# Redesigning an antibody Fv against a phage tail fiber protein

The target is a tail fiber protein, or possibly one domain of it, from the bacteriophage family Drexlerviridae. The site spans β-strands and adjoining loops, with aromatic, polar and charged side chains exposed.

Target sequence: MRKLTRDEERFKSCLKKSKSKTIHLSTNGSQLFWYFKDVDQTGWHPETITDLIRDDLIQIRLMVGGGAGVAYYQGITWSK

Starting Fv: VH: EVQLQQSGAELVRPGALVKLSCKASGFTLTNSWVHWVKQRPEQGLELIGWINIKFGLIIYDPKFQDKASITADTSSNTAYLQLSSLTSEDTAVYYCARTGGERRWYWGQGTTLTVSS VL: DIKMTQSPSSMSASLGESVTITCKASRDIGVSLSWYQQKPWKSPKTLIYYTTDLADGVPSRFSGSGSGQDYSLTISSLESDDTATYYCLQDLGQIDTFGSGTKLELK

Folding the sequences together gives this model.
């Protein structure tokens, strides 16, 4: 198991708090951000989530694509 | 105590522009989601959009994309809703609402906007 | 875009009765459903969040249930103070959407 970055630890904590287990990906016109709608300390740059997926630390059960740069992903679980 | 204090009632002419305010107390806007909701007298509640200030993320319901502009000022802990090209269809009560963890909505008292010639 | 279909649009009931208001989502929204009470000339008040969880100060005669696409608010032992319009809200999607509302009147 690799050590988590500070942002990855914050994500793990927020995922525990989220009852919806649903994360969104949206743009502010300049950057893409991942966020939970049901957690206050949310918000991550793209690489944080993609690194967790690449390293098999999180799994996603269902991916739902929206139009116009809107997407959300349901059933996120920590693999351990 | 979480509170949202909205600006006073507005009476404006068609074609005008108005900026409504929503001042937060008991929490810092930068760590919250602020929603704006429209309610016409014989209509239900409609989301206009929301802002997350920390990441500059502003989302609008498509029907309000060309009508509304949502901003915030962290130094005054205040969110704003600007409405342009006003018509009689914009006559409504406008609410701001804070949402956060557990997705409980804490509503402001509402601002009545009347668009009249 | 997630559509919420709320029924009935209005209802009448007597003190002490129980009533049930329903909302149907156009897709599975899991736990991401809340209920609001709005009295005339006042802002909405949160009753239920996460489908079943009572907000602070809400009496236990209010209860929420449901899963998937089908959700209900039940008000038991109706009191005169329950005269209001009730709204469901989904907040799973990027754009939050409300039900059309249910106006409850006591006879």
């Amino acid at each position: 198991m690799r050590k988590l970055t500070r942002d990855e630890e914050r994500f793990k904590s927020c995922l525990k708090k989220s009852k919806s287990k649903t994360i969104h990906l949206s743009t502010n016109g300049s950057q893409l951000f991942w966020y939970f709608k049901d957690v206050d300390q949310t918000g991550w740059h793209p690489e944080t989530i993609t690194d967790l997926i690449r390293d098999d630390l999180i799994q996603i059960r269902l991916m739902v694509g929206g139009g116009a740069g809107v997407a959300y992903y349901q059933g996120i679980t920590w693999s351990k | 105590e979480v509170q949202l204090q909205q600006s006073g009632a507005e009476l404006v002419r068609p074609g005008a522009l108005v900026k409504l305010s929503c001042k937060a107390s008991g929490f810092t806007l930068t760590n919250s989601w602020v929603h704006w909701v429209k309610q016409r007298p014989e209509q239900g509640l409609e989301l206009i959009g929301w802002i997350n200030i920390k990441f500059g993320l502003i989302i609008y319901d498509p029907k309000f994309q060309d009508k509304a502009s949502i901003t915030a000022d962290t130094s005054s802990n205040t969110a704003y809703l600007q409405l342009s090209s006003l018509t009689s269809e914009d006559t409504a009560v406008y609410y701001c609402a804070r949402t956060g963890g557990e997705r409980r909505w804490y509503w402001g008292q509402g601002t009545t906007l009347t668009v009249s010639s | 875009d997630i559509k919420m279909t709320q029924s009935p649009s209005s209802m009448s009931a007597s003190l002490g009765e129980s009533v049930t208001i329903t909302c149907k989502a156009s897709r599975d929204i899991g736990v991401s459903l809340s209920w609001y009470q709005q009295k005339p000339w006042k802002s909405p008040k949160t009753l239920i969040y996460y489908t079943t969880d009572l907000a602070d100060g809400v009496p236990s005669r209010f209860s929420g249930s449901g899963s998937g696409q089908d959700y209900s608010l039940t008000i038991s032992s109706l009191e005169s103070d329950d005269t209001a319009t009730y709204y469901c809200l989904q907040d799973l999607g990027q754009i939050d959407t409300f039900g059309s509302g249910t106006k409850l009147e006591l006879k």

All structures here are models, and every effect on binding is computed rather than measured. Antibody residues carry the label VH or VL and are numbered sequentially along each chain; unlabelled residues belong to the target. Each variant is built on the best design so far and compared with it.

## VH F55H, VH G56L and VL L92M

VH F55, in CDR-H2, lies against F33, T42 and G43 and hydrogen-bonds to N28 through its backbone, while VH G56 grazes N28. VL L92, in CDR-L3, contacts T22 and Y72 and makes a backbone hydrogen bond to H24.

The variant ranks lower and is dropped. Its position on the target is uncertain, so contacts cannot explain the loss.

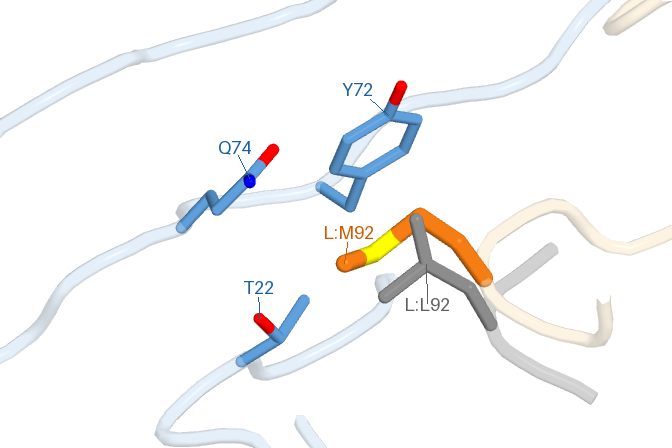
VL L92M near T22, Y72 and Q74, with the old side chain gray, the new one orange and target residues blue. Each close-up shows one of several predicted models, with close polar atoms joined by dashes; a bond that most other predictions lack is treated as absent in the text.

## VL V31I, VL Y50F and VL L92F

VL V31 (CDR-L1) and VL Y50 (CDR-L2) both touch K19, and the tyrosine hydrogen-bonds to D38. VL L92 sits against T22 and Y72.

The predicted effect is negative, and no reliable binding geometry emerges. Phenylalanine lacks tyrosine's hydroxyl, which may matter, but the three mutations cannot be separated.

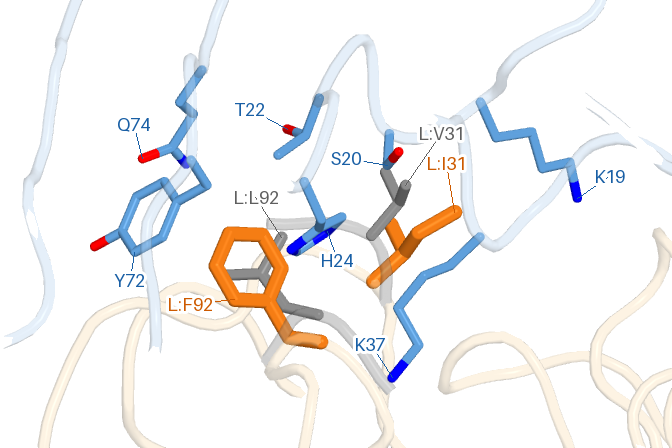
VL L92F and VL V31I with target residues including K19, T22 and Y72.

## VH F55L

This mutation replaces the ring beside F33, T42 and G43 with a smaller, branched hydrophobic side chain.

The variant is predicted to bind more tightly and becomes the best design so far. Leucine keeps F33 and T42 and reaches Y35, giving up G43 and the bond to N28. Elsewhere, the VL D28 backbone gains a hydrogen bond to Q74, while VL Y50 loses its bond to D38. Leucine probably fits this partly aromatic patch better.

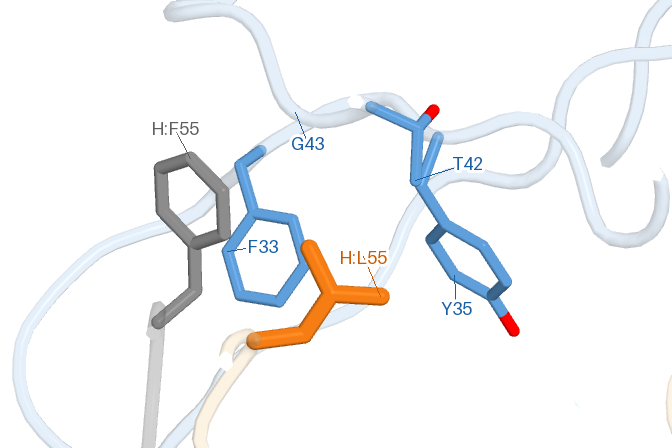
VH F55L beside F33, Y35, T42 and G43.

## VH L55P, VH G101A and VL G93P

VH L55 covers F33, Y35 and T42. The backbones of VH G101 (CDR-H3) and VL G93 (CDR-L3) hydrogen-bond to D40 and K37, respectively.

The result is a large predicted loss, with no dependable model of the complex. Proline restricts the backbone and lacks an amide hydrogen, so distorted loops are a plausible cause.

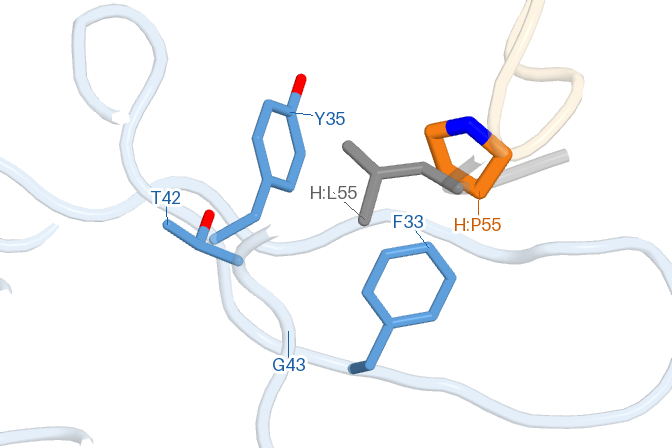
VH L55P with F33, Y35, T42 and G43.

## VH W33N, VH R103L and VL G93T

VH W33, in CDR-H1, rests on Y35 and K37. VH R103, in CDR-H3, contacts K37 and D38 and hydrogen-bonds to the K37 backbone, but brings its positive charge close to that lysine's. VL G93 bonds to K37 through its backbone.

This variant ranks higher, and all three mutations are carried forward. VH L103 keeps contact with K37 and D38 without the like charge, VL T93 retains the backbone bond and reaches Y72, and VH N33 only brushes K37. The bond from VL Y50 to D38 returns, although VL L92 loses Y72 and Q74. Reduced repulsion and new packing could both contribute.

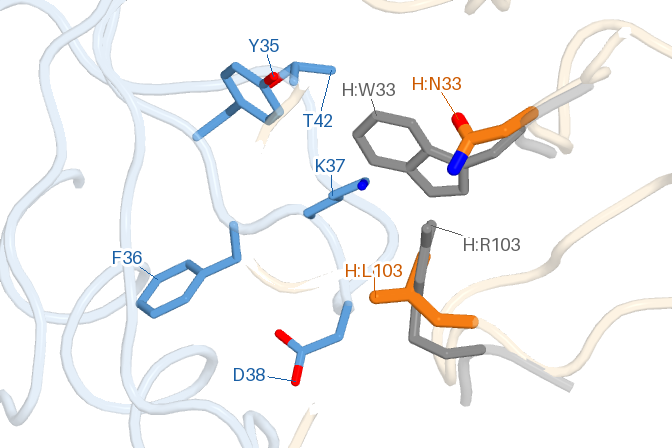
VH R103L and VH W33N around Y35, K37 and D38.

## VH L55N, VH G101R and VL T93D

VH L55 occupies the F33 patch, VH G101 now pairs backbone to backbone with V39, and VL T93 touches Y72 and bonds to K37.

Predicted binding is much weaker, and the Fv cannot be placed reliably. Polar groups at packing positions may be costly, as may an arginine where there was no side chain.

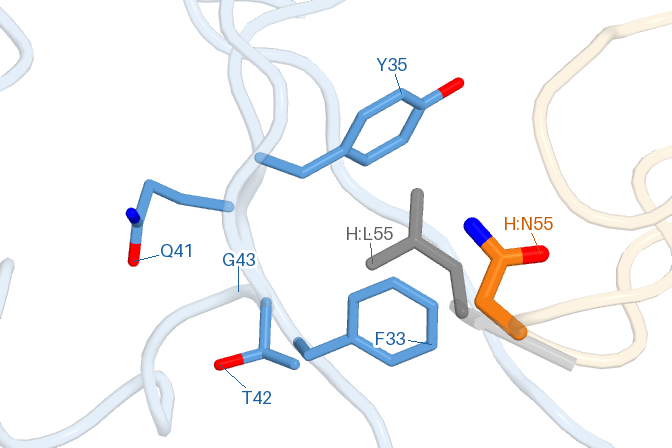
VH L55N near F33, Y35 and T42.

## VH N33W and VL G30T

VH N33 makes only glancing contact with K37, as does VL G30, in CDR-L1, with Q74.

The variant ranks far lower. Tryptophan regains Y35 and K37, while threonine meets Q74 and hydrogen-bonds to the S20 backbone. However, VH W50 and VH L103 lose K37, and VL V31 loses K19. Either larger side chain may displace its neighbors.

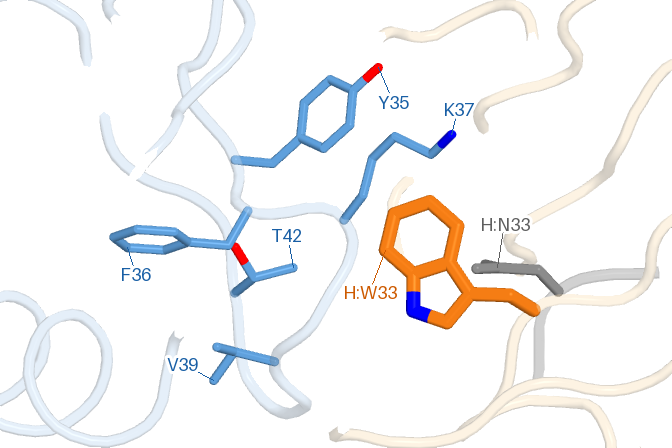
VH N33W beside Y35 and K37.

## VH L103W and VL R27Q

VH L103 lies along K37 and D38, while VL R27, in CDR-L1, skims V64 and Y72.

This pair gives a predicted loss. Glutamine hydrogen-bonds to Y72, but tryptophan finds no stable contact with the target. The large ring probably cannot settle where leucine does.

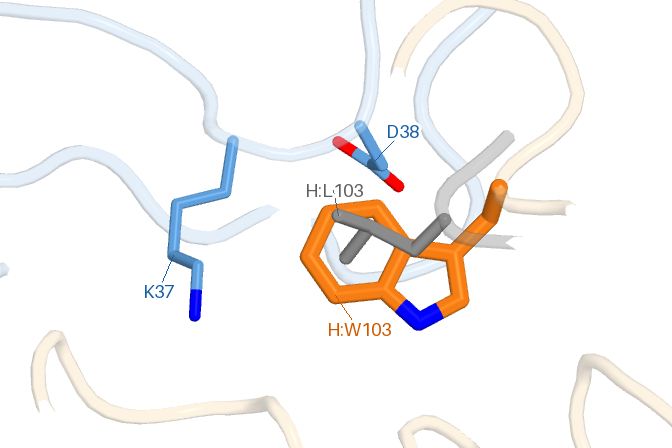
VH L103W with K37 and D38.

## VH E102S and VL S32D

VH E102, in CDR-H3, is in slight contact with D38, and VL S32, in CDR-L1, with S20.

The predicted effect is positive, and both mutations join the best design so far. VH S102 pairs its backbone with that of D38, and VL D32 rests against S20 and hydrogen-bonds to it. VH N33 also gains a bond to the K37 backbone. Removing an acid beside D38 may let the loop approach, and aspartate is a good acceptor for a serine, but neither mutation is tested alone.

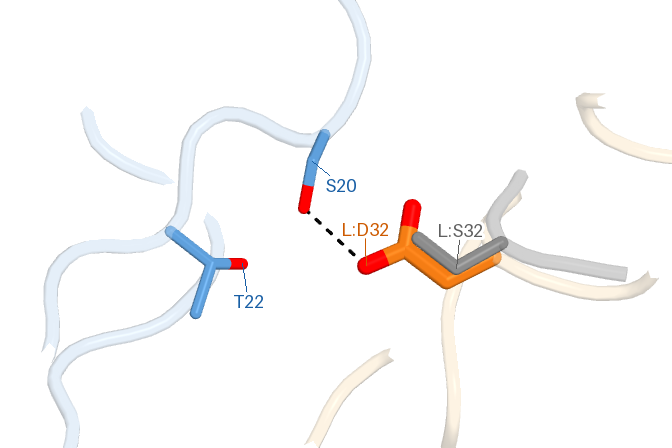
VL S32D near S20 and T22.

## VH S102R and VL T93W

VH S102 holds the backbone bond to D38, while VL T93 bonds to K37 and touches Y72.

The variant is predicted to bind far more weakly, and its placement is unresolved. Arginine could in principle pair with D38, but both replacements may be too bulky where backbones approach the target closely.

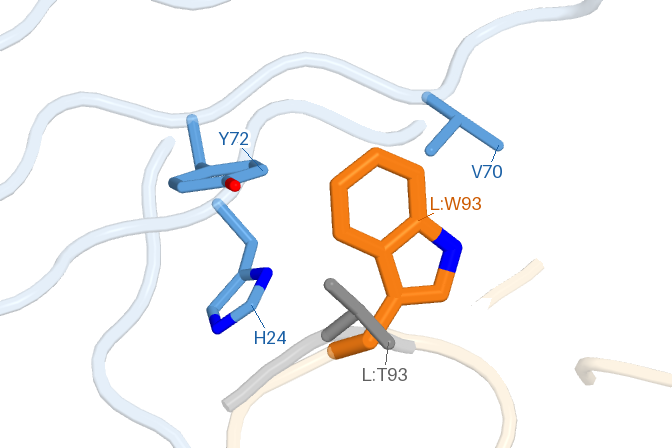
VL T93W with H24, V70 and Y72.

## VH L55I, VL V31I and VL T93S

VH L55 contacts F33, Y35 and T42, VL V31 now only grazes K19 and S20, and VL T93 leans on Y72.

The combination ranks lower. VH I55 keeps leucine's partners and VL I31 reaches K19. VL S93 retains the backbone bond but loses Y72, and the bond from VL D28 to Q74 disappears. Threonine's methyl group may therefore supply useful packing.

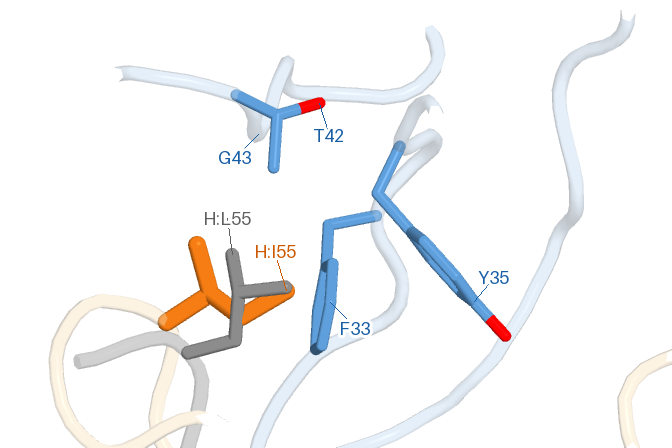
VH L55I against F33, Y35 and T42.

## VH L55Q, VL D53W and VL L92Q

VH L55 sits on the F33 patch, and VL L92 now spans T22, Y72 and Q74. VL D53, in CDR-L2, forms a salt bridge with K19.

A large predicted loss follows, without a trustworthy model of the interface. Removing the salt bridge and making both leucines polar could each be responsible.

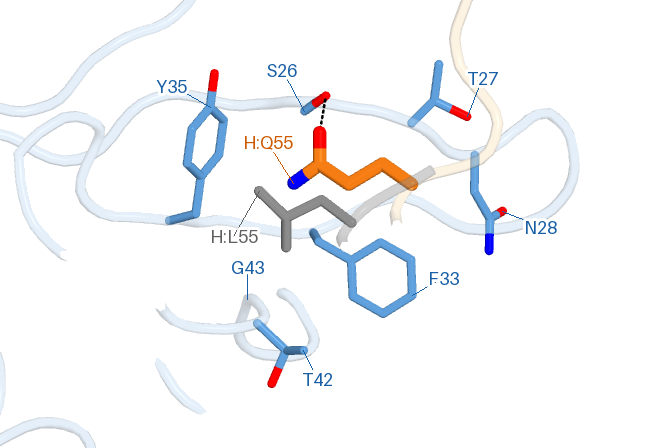
VH L55Q among target residues including N28, F33, Y35 and T42.

## VH L57Y

VH L57, in CDR-H2, lies against F33 and Y35.

With tyrosine here, the Fv is predicted to bind more weakly. The ring keeps both partners, adds S26 and hydrogen-bonds to Y35, and VL Q94 gains a bond to the L25 backbone. VH N33, however, loses its bond to the K37 backbone. The contacts do not clearly explain the result.

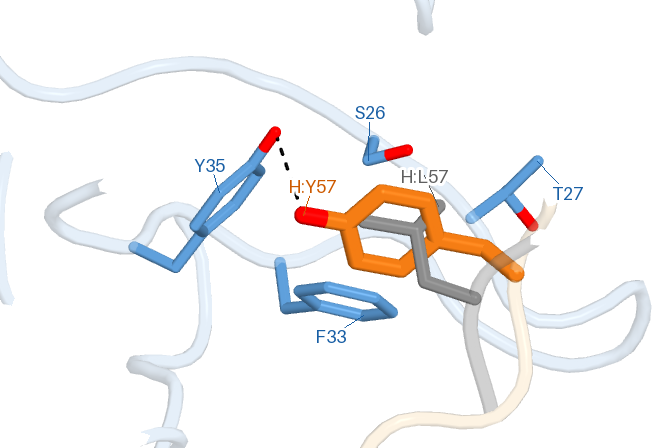
VH L57Y near S26, T27, F33 and Y35.

## VL G30A

VL G30 lies just within reach of Q74, and alanine adds only a methyl group.

The predicted effect is strongly negative. Alanine contacts Q74, but the hydrogen bonds from VL D28 to Q74 and from VL D32 to S20 both vanish. CDR-L1 probably needs glycine's small size or backbone freedom, which could also explain the loss in the variant containing VL G30T.

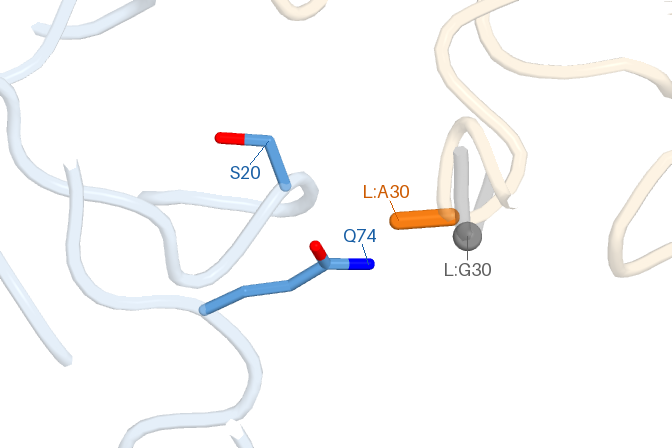
VL G30A with S20 and Q74.

## VH W105R, VL V31I and VL Q94E

VH W105, in CDR-H3, has no lasting target contact, and VL V31 brushes K19 and S20. VL Q94, in CDR-L3, contacts H24 and Y35 and hydrogen-bonds to S26 and Y35.

Predicted binding is essentially unchanged, so the mutations are not kept. VH R105 also lacks steady contact, VL I31 reaches K19, and VL E94 preserves glutamine's interactions, probably because it has a similar shape and also accepts hydrogen bonds.

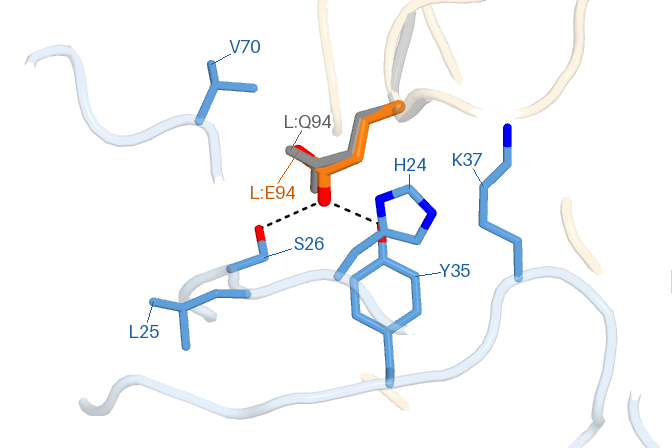
VL Q94E near H24, S26 and Y35.

## VH G101A, VH L103G and VL G30S

VH G101 bonds to D40 through its backbone, VH L103 covers K37 and D38, and VL G30 borders Q74.

The variant ranks much lower. VH A101 loses the D40 bond, and VH G103 has no stable contact. VL S30 touches S20 and hydrogen-bonds to Q74, but VL D32 loses S20. This again suggests that a side chain at VL position 30 disturbs the loop, although the CDR-H3 mutations may contribute.

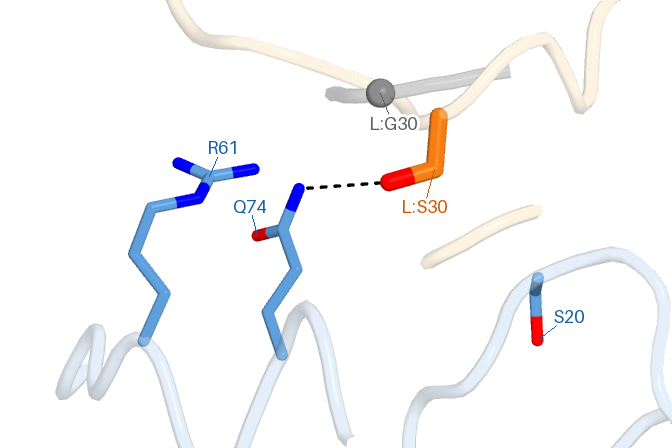
VL G30S with S20, R61 and Q74.

## What the target wants from a binder

The best design overall carries VH W33N, F55L, E102S and R103L with VL S32D and G93T. It ranks far above the starting Fv, and its interface is modelled with confidence.

Final Fv: VH: EVQLQQSGAELVRPGALVKLSCKASGFTLTNSNVHWVKQRPEQGLELIGWINIKLGLIIYDPKFQDKASITADTSSNTAYLQLSSLTSEDTAVYYCARTGGSLRWYWGQGTTLTVSS VL: DIKMTQSPSSMSASLGESVTITCKASRDIGVDLSWYQQKPWKSPKTLIYYTTDLADGVPSRFSGSGSGQDYSLTISSLESDDTATYYCLQDLTQIDTFGSGTKLELK

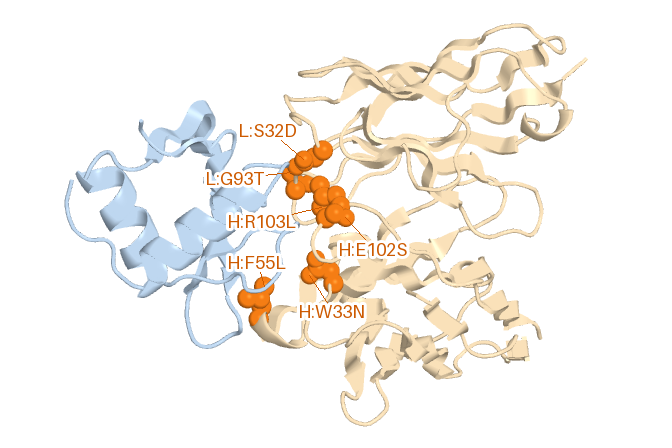
The final complex, with the target pale blue, the Fv pale orange and side chains that differ from the start as orange spheres.

The predictions favor medium-sized hydrophobic side chains at the packing positions: leucines at VH 55 and VH 57 against F33 and Y35, at VH 103 along K37 and D38, and at VL 92 beside T22 and Y72. Threonine at VL 93 adds contact with Y72. Only the preferences at VH 55 and VH 57 rest on single mutations.

Around K37, the favored design supplies acids, VL D91 and VL D96, while VH N33 bonds to the lysine's backbone. Small residues at VH 101 and VH 102 bring the CDR-H3 backbone to D40 and D38. Further aspartates pair VL 53 with K19, VL 28 with R61 and VL 32 with S20. VL Y50 bonds to D38, and glutamine or glutamate at VL 94 bonds to S26 and Y35.

The predictions argue against replacing VL G30 or putting aromatic rings at VH 55 and VH 57. More tentatively, they disfavor positive charge beside K37, bulky residues at VH 101 to 103 or VL 93, and polar replacements for the packing leucines. An added contact often comes with losses elsewhere, so each mutation should be judged across the whole interface.